# Designing a minibinder for ribosomal protein uL29c

The target surface was a mostly helical stretch of large ribosomal subunit protein uL29c from Eustigmatophyceae, together with a short adjoining loop. It presented a nonpolar patch of leucine, phenylalanine and isoleucine, bordered by lysines and arginines. The binder was a helical miniprotein of 90 residues.

Target sequence: MSLPKYKDLKNYELAEIETQLVKAKKELLFLRIQKANFSRFSPHLMTHTRHQISQLLTRKRSLQTSSIRAK

Starting binder: HFNLKRAVDDAERRAKAMSPAERARVINEGIAKLKRYRAKGRRDGSFSPAEREDIMNLMADSYAAAIAAGDEEKEDELDELADDLVELLD

Predicted complex (target, then binder):
Amino acid sequence: MSLPKYKDLKNYELAEIETQLVKAKKELLFLRIQKANFSRFSPHLMTHTRHQISQLLTRKRSLQTSSIRAK
Amino acid sequence: HFNLKRAVDDAERRAKAMSPAERARVINEGIAKLKRYRAKGRRDGSFSPAEREDIMNLMADSYAAAIAAGDEEKEDELDELADDLVELLD
């Protein structure tokens, strides 16, 4: 009968965003060191990873802002 | 070949085991050393194999500590240093 509360769904999404941010930041570190080690690397993958982090940060800030809004 | 995956995984494990004070020390010392490498690289135009390995380990440890601390300002600073150093190594 009772659906998950909106707050519970938002908290779940924030936790998933944090998990994905950690993974994406590790991937970026991996790519930077791979390039520095003269290993084969993908400039497109580095650009994609930076974009993914930006999108995740934007979504995180949006969710946190809607939580803080009083009115 | 430098074992990149193991280096990143080991750095993450070490950072999670650190206290907040240890994380701050690792971050600040790593940034200071990386800035000195940047200046040397800009001056000399190259790094030795030992210097390249030290730079890679410093980046891995410092960045993992910054992520574990949630210190986004230091993460951004390390990102800029990494970009600068990677250009010099190329």
């Amino acid at each position: 009968m009772s659906l998950p509360k909106y707050k519970d769904l938002k908290n779940y999404e924030l936790a998933e965003i944090e998990t994905q941010l950690v993974k994406a930041k590790k991937e970026l570190l991996f790519l930077r060191i791979q390039k520095a080690n003269f290993s084969r690397f993908s400039p497109h993958l580095m650009t994609h990873t930076r974009h993914q982090i930006s999108q995740l940060l934007t979504r995180k800030r949006s969710l946190q802002t809607s939580s803080i809004r009083a009115k | 070949h430098f074992n990149l995956k193991r280096a990143v995984d080991d750095a993450e494990r070490r950072a999670k085991a650190m206290s907040p004070a240890e994380r701050a020390r690792v971050i600040n010392e790593g940034i200071a050393k990386l800035k000195r490498y940047r200046a040397k690289g800009r001056r000399d135009g190259s790094f030795s194999p030992a210097e390249r390995e030290d730079i890679m380990n410093l980046m891995a440890d410092s960045y993992a500590a910054a992520i574990a601390a949630g210190d986004e300002e230091k993460e951004d600073e390390l990102d800029e240093l990494a970009d600068d150093l990677v250009e010099l190594l190329d």

Every structure and binding outcome described here was computed, not measured. Each mutant was made from the parent sequence, meaning the best design up to that point, and replaced it only if predicted to bind better. All changes were made in the binder.

## 1. Met59→Trp

Here Met59→Trp, in helix 3, lowered predicted binding. Neither the starting binder nor the mutant could be placed reliably on the target, so no contacts were available to explain the result.

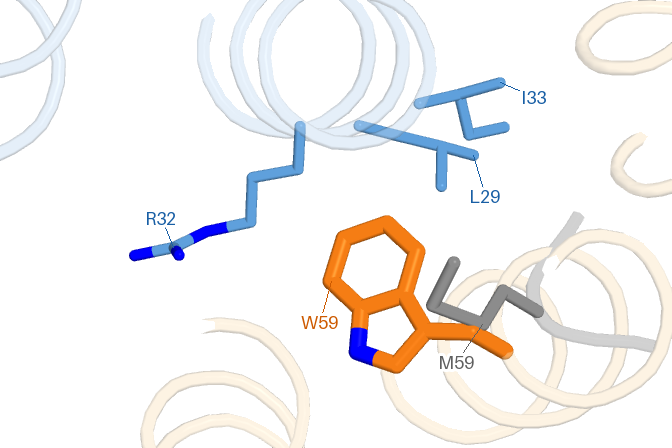
Met59→Trp is shown with the old side chain in gray, the new one in orange, and target Leu29, Arg32 and Ile33 in blue. Dashes in these pictures mark polar contacts in a single prediction; the discussion ignores those that don't recur across predictions.

## 2. Ala82→Asp

For the Ala82→Asp mutant, binding was expected to be weaker than the parent's. The change put a negative charge in place of a methyl group on helix 4. Again neither binder had a dependable position on the target, leaving the cause open.

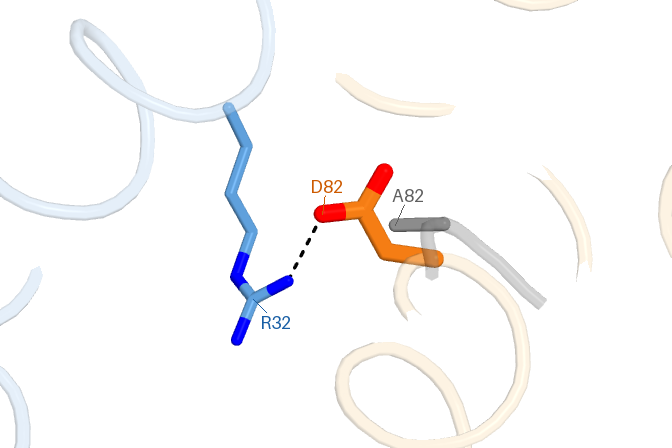
Ala82→Asp is shown with target Arg32.

## 3. Leu4→Pro

Carrying Leu4→Pro, the binder was predicted to bind far better than the parent. A well-defined complex appeared, with Pro4 of helix 1 resting against target Phe30, Ile33, Gln34 and Asn37. Proline is compact and sits comfortably in the first turn of a helix, so it may have fitted where the longer leucine could not. This mutant became the parent sequence.

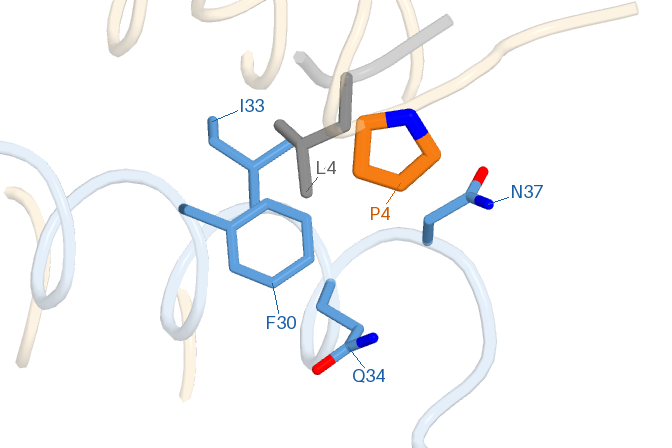
Leu4→Pro is shown with target Phe30, Ile33, Gln34 and Asn37.

## 4. Asp9→Tyr

Applied to this binder, Asp9→Tyr was predicted to be neutral for binding. Asp9, in helix 1, had formed a salt bridge with target Lys26, whereas tyrosine found no lasting partner. That bridge therefore seemed dispensable, although the parent kept its aspartate.

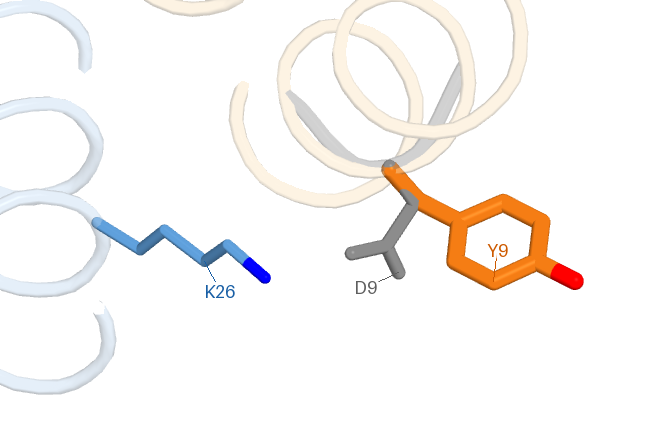
Asp9→Tyr is shown with target Lys26.

## 5. Asp79→Tyr

Modelled binding after Asp79→Tyr was weaker. On helix 4, a salt bridge to target Arg32 gave way to a ring lying against target Leu28 and Arg32. Binder Ala82 and Val86 also lost contact with that arginine, suggesting that the aspartate both matched its charge and held it in place for its neighbours.

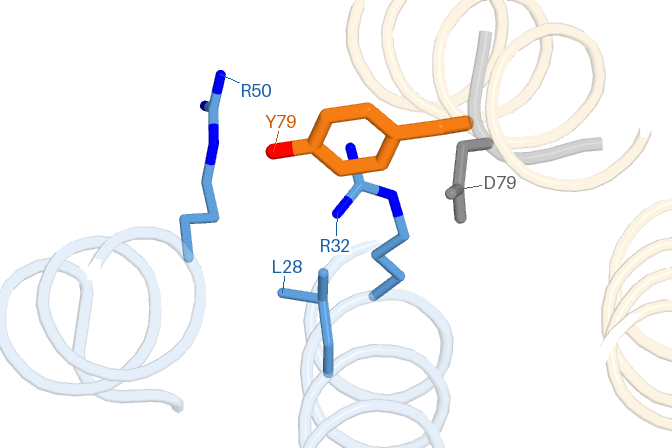
Asp79→Tyr is shown with target Leu28, Arg32 and Arg50.

## 6. Lys5→Met/Val8→Gln

The binder bearing Lys5→Met/Val8→Gln was predicted to engage the target far less tightly than the parent. In helix 1, Met5 touched target Phe30 as lysine had. Gln8 kept valine's contacts with target Leu29 and Phe30 but exchanged packing against target Lys26 for a hydrogen bond to its backbone, and binder Asp9 lost its salt bridge. A polar amide may have suited this nonpolar patch poorly, though the two changes were not separated.

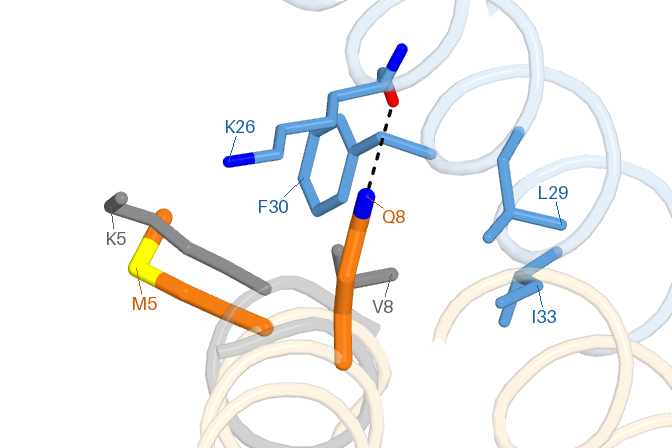
Lys5→Met/Val8→Gln is shown with target Lys26, Leu29, Phe30 and Ile33.

## 7. Pro4→Ala

Here Pro4→Ala kept predicted binding about steady. Alanine still met target Phe30 and Ile33 but no longer reached Gln34 or Asn37, while the backbone of binder Phe2 gained a hydrogen bond to target Asn37. Since alanine served about as well, small size probably mattered more than the proline ring itself. Pro4 stayed.

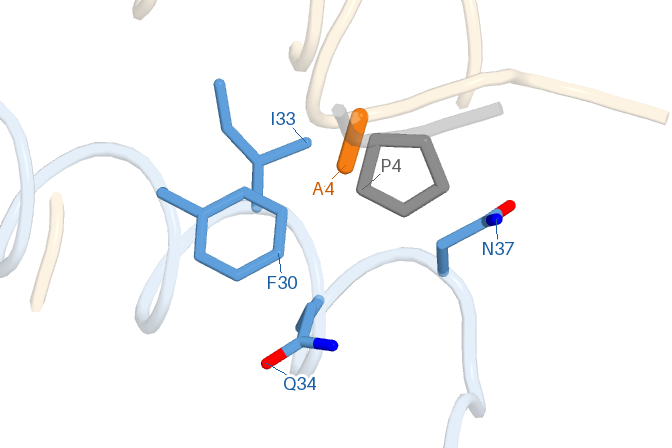
Pro4→Ala is shown with target Phe30, Ile33, Gln34 and Asn37.

## 8. Ala60→Ile

For the Ala60→Ile mutant, binding was expected to be weaker than the parent's. Ala60, in helix 3, had only grazed target Leu29 and Ile33. Isoleucine pressed against Ile33, but binder Pro4 lost target Asn37, and binder Arg52 and Met56 both lost target Ala36. The larger side chain may have wedged the surfaces apart.

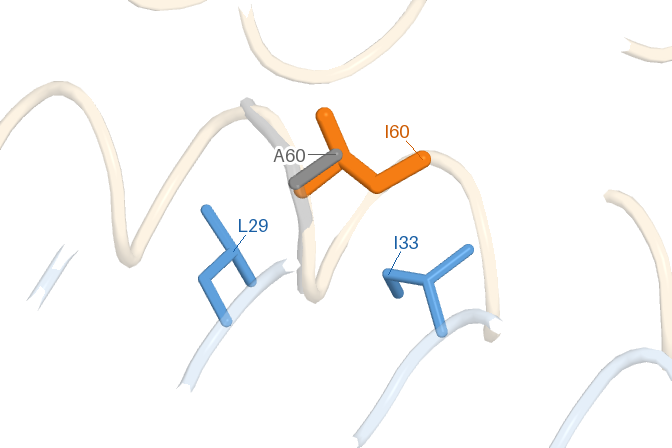
Ala60→Ile is shown with target Leu29 and Ile33.

## 9. Lys5→Ile

Carrying Lys5→Ile, the binder was predicted to bind much like the parent, which retained lysine. Both side chains lay against target Phe30, lysine presumably through its hydrocarbon stem. This tolerance for a nonpolar residue hinted that Val8→Gln had been the costlier change in mutant 6.

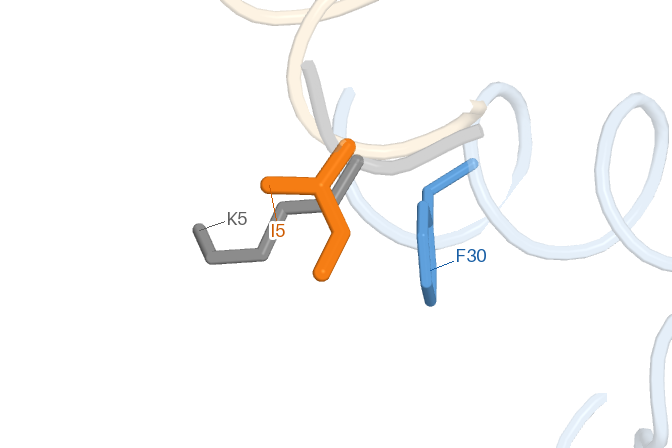
Lys5→Ile is shown with target Phe30.

## 10. Val86→Tyr

Applied to helix 4, Val86→Tyr was predicted to be detrimental to binding. Valine had touched target Arg32 and Lys35, whereas tyrosine kept only Lys35. Binder Tyr63 gained packing and a hydrogen bond with Arg32, and binder Glu72 no longer sat near the like-charged target Glu18, yet these shifts did not compensate. The ring may have been too large for valine's place.

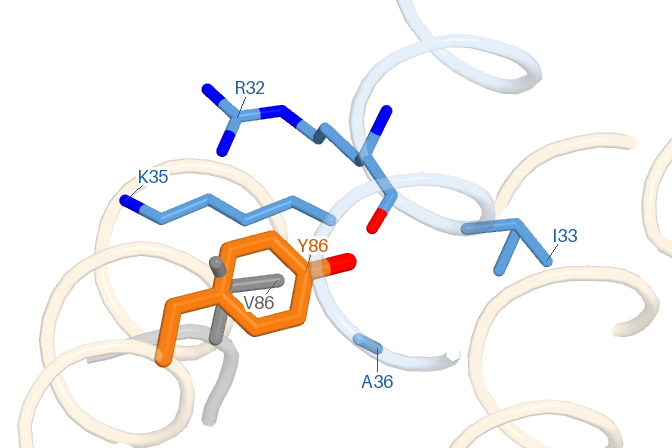
Val86→Tyr is shown with target Arg32, Ile33, Lys35 and Ala36.

## 11. Met59→Leu

Computed binding after Met59→Leu was about the same. Leucine preserved the nonpolar contact with target Ile33, and binder Arg52 lost its hydrogen bond to the backbone of target Ala36 at no evident cost. Taken with the tryptophan result, this suggested a site for a medium-sized side chain. Methionine remained.

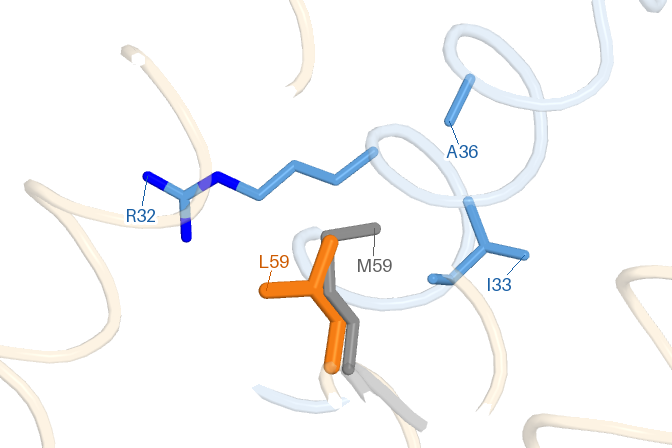
Met59→Leu is shown with target Arg32, Ile33 and Ala36.

## 12. Ile67→Asp/Val86→Gln

The binder bearing Ile67→Asp/Val86→Gln was predicted to engage the target far less tightly than the parent. Ile67 of helix 3 had rested on target Val22 and Lys25, and Val86 on target Arg32 and Lys35. The mutant had no reliable placement. Making both side chains polar plausibly removed useful packing, but neither change could be blamed alone.

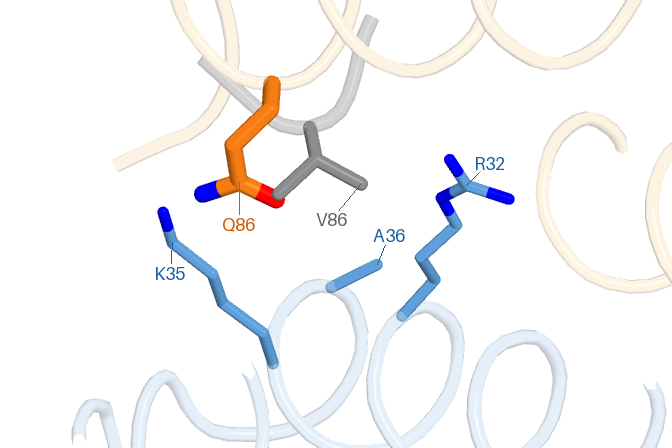
Val86→Gln is shown with target Arg32, Lys35 and Ala36, with the mutant superimposed on the parent's pose.

## 13. Phe2→Leu

Here Phe2→Leu lowered predicted binding. From the binder's N-terminal loop, phenylalanine had covered target Ile33 and Asn37, whereas leucine offered only a backbone hydrogen bond to Asn37. Binder Pro4 also lost target Asn37, and binder Asp9 its bridge to target Lys26. The broad aromatic ring probably helped seat this end of the binder.

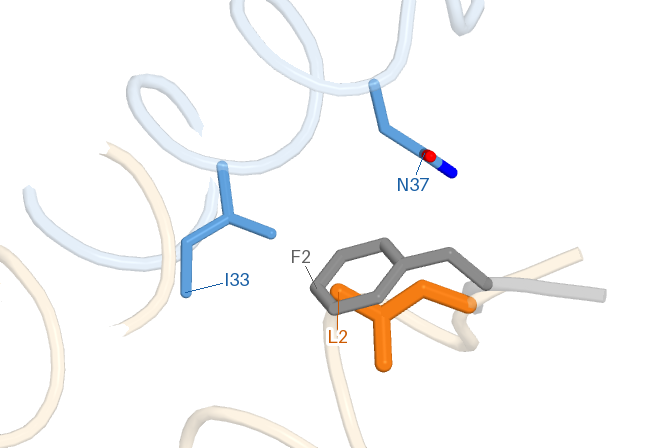
Phe2→Leu is shown with target Ile33 and Asn37.

## 14. Phe2→Val/Asp83→Glu

For the Phe2→Val/Asp83→Glu mutant, binding was expected to be far weaker than the parent's. No trustworthy complex emerged. Valine removed the ring that had covered target Ile33 and Asn37, while glutamate lengthened the helix 4 side chain that had formed salt bridges with target Arg32 and Arg50. Either change could have contributed, since preserving a charge need not preserve its geometry.

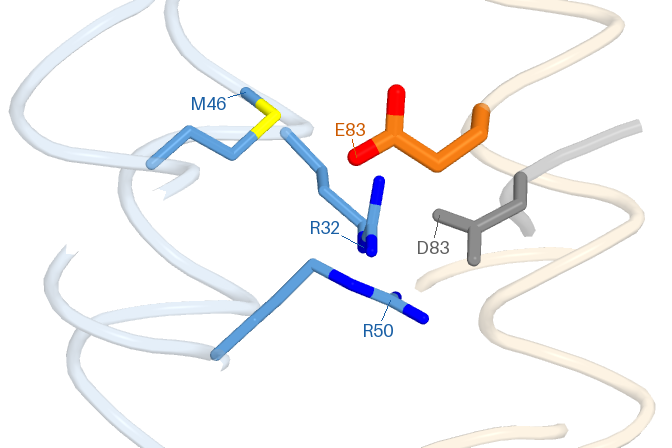
Asp83→Glu is shown with target Arg32, Met46 and Arg50.

## 15. Met56→Glu

Carrying Met56→Glu, the binder was predicted to bind far worse than the parent. Met56, in helix 3, had nestled against target Ile33, Ala36 and Asn37, and with glutamate the binder's position became uncertain. A likely reason was the cost of stripping water from a carboxylate when none of those partners offered a positive charge.

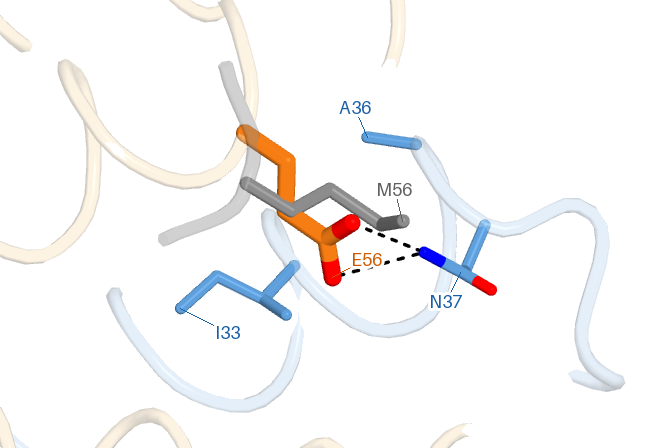
Met56→Glu is shown with target Ile33, Ala36 and Asn37.

## 16. Ala82→Ile

Applied to this binder, Ala82→Ile was predicted to be highly beneficial for binding. Both residues touched target Arg32, and binder Leu89 lost contact with target Ala36, so the contacts alone did not explain the gain. Isoleucine may have covered more of the arginine's hydrocarbon stem, a role for which the aspartate of mutant 2 was poorly suited. This mutant became the parent sequence, carrying Pro4 and Ile82.

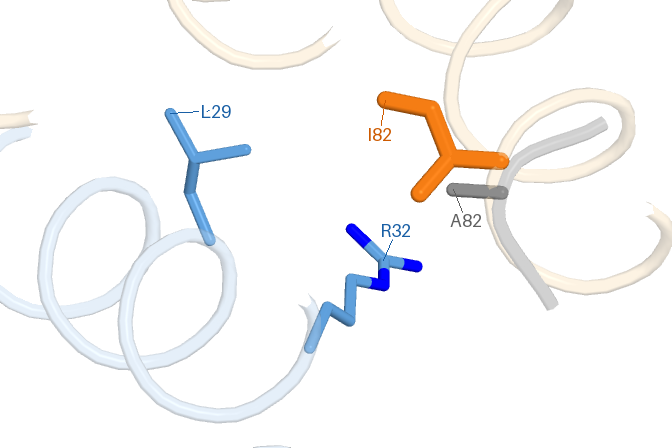
Ala82→Ile is shown with target Leu29 and Arg32.

## 17. Ala60→Phe/Asp90→Trp

Modelled binding after Ala60→Phe/Asp90→Trp was far weaker. Ala60 had lightly brushed target Leu29 and Ile33, as the C-terminal Asp90 had target Phe38. With two large rings added, the binder could not be positioned with confidence. Crowding at position 60 would have agreed with mutant 8, but the tryptophan's share was unknown.

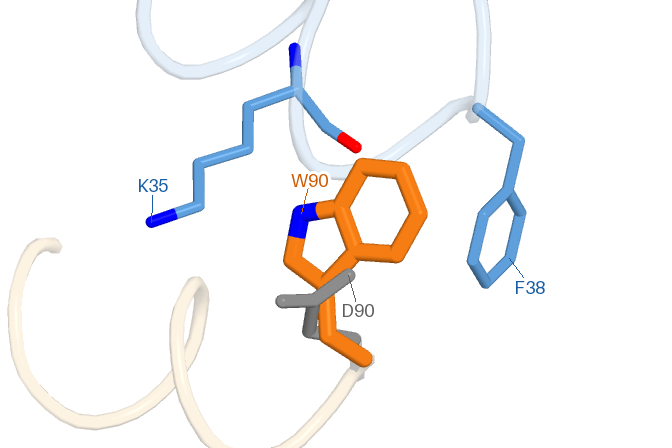
Asp90→Trp is shown with target Lys35 and Phe38.

## 18. Ile67→Leu/Asp90→Gln

The binder bearing Ile67→Leu/Asp90→Gln was predicted to engage the target more tightly than the parent. Leu67 kept target Lys25 but lost Val22, and binder Glu75 stopped packing against that lysine. Where Asp90 had only skimmed target Phe38, Gln90 lay along target Lys35 and hydrogen-bonded to its backbone. An amide can donate such a bond and a carboxylate cannot, which offered a plausible explanation, although neither change was tested alone. Both entered the parent sequence.

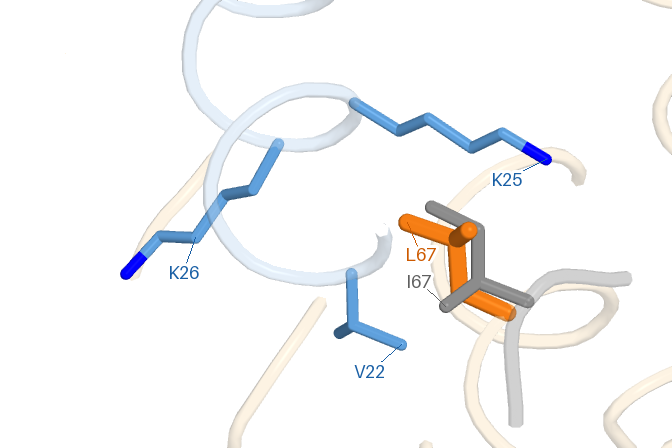
Ile67→Leu is shown with target Val22, Lys25 and Lys26.

## 19. Arg52→Lys/Met56→Leu

Here Arg52→Lys/Met56→Leu kept predicted binding about steady. In helix 3, Arg52 had hydrogen-bonded to the backbone of target Ala36 and touched Phe38, while Met56 had met target Ile33, Ala36 and Asn37. Both replacements reached only Asn37. Binder Val86 and Leu89 gained contact with target Ala36, perhaps offsetting the losses. The pair was not carried forward.

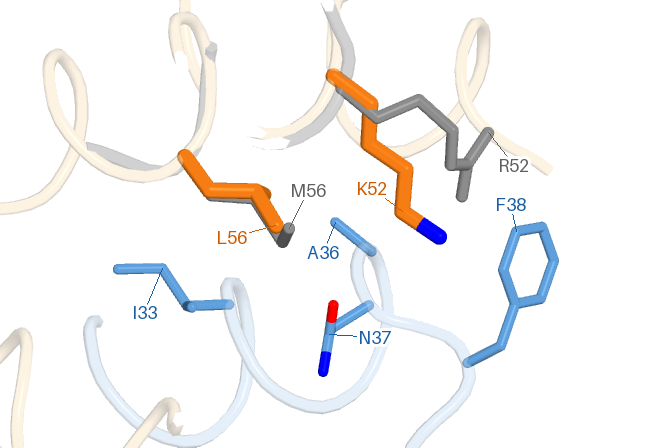
Arg52→Lys/Met56→Leu is shown with target Ile33, Ala36, Asn37 and Phe38.

## The final design

Mutant 18 was the best overall, differing from the start by Leu4→Pro/Ile67→Leu/Ala82→Ile/Asp90→Gln. It was predicted to bind far better than the starting binder, through a confidently modelled interface.

Final binder: HFNPKRAVDDAERRAKAMSPAERARVINEGIAKLKRYRAKGRRDGSFSPAEREDIMNLMADSYAAALAAGDEEKEDELDELIDDLVELLQ

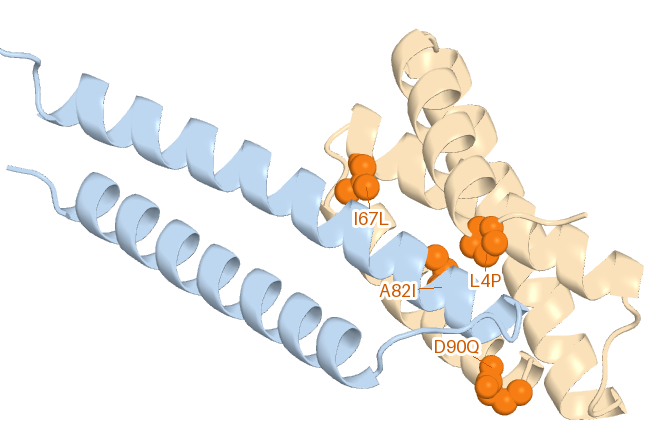
The whole final complex is shown with the target in pale blue, the binder in pale orange, and side chains that differ from the start as orange spheres.

## What this target wanted from a binder

Over the patch formed by target Leu29, Phe30 and Ile33, the predictions favored nonpolar side chains of well-matched size. On the binder, that meant an aromatic ring at position 2, a compact proline or alanine at 4, probably valine at 8, methionine or leucine at 59, and a small alanine at 60. Position 56 suited methionine, with leucine tolerated alongside Arg52→Lys.

Around target Arg32, they favored acids combined with aliphatic packing. Binder Asp79 and Asp83 supplied salt bridges, the latter also reaching target Arg50, while binder Ile82 and Val86 lay against Arg32. Toward the edges, binder Leu67 and Gln90 were favored as a pair, meeting target Lys25 and Lys35 respectively. Binder positions 5 and 9 each tolerated a quite different residue.

The predictions disfavored leucine at binder positions 2 and 4, added bulk at 59, 60 and 86, negative charge at 56 and 82, and tyrosine in place of the acid at 79. Polar residues at 8, 67 and 86 also looked risky, though that evidence came only from paired changes.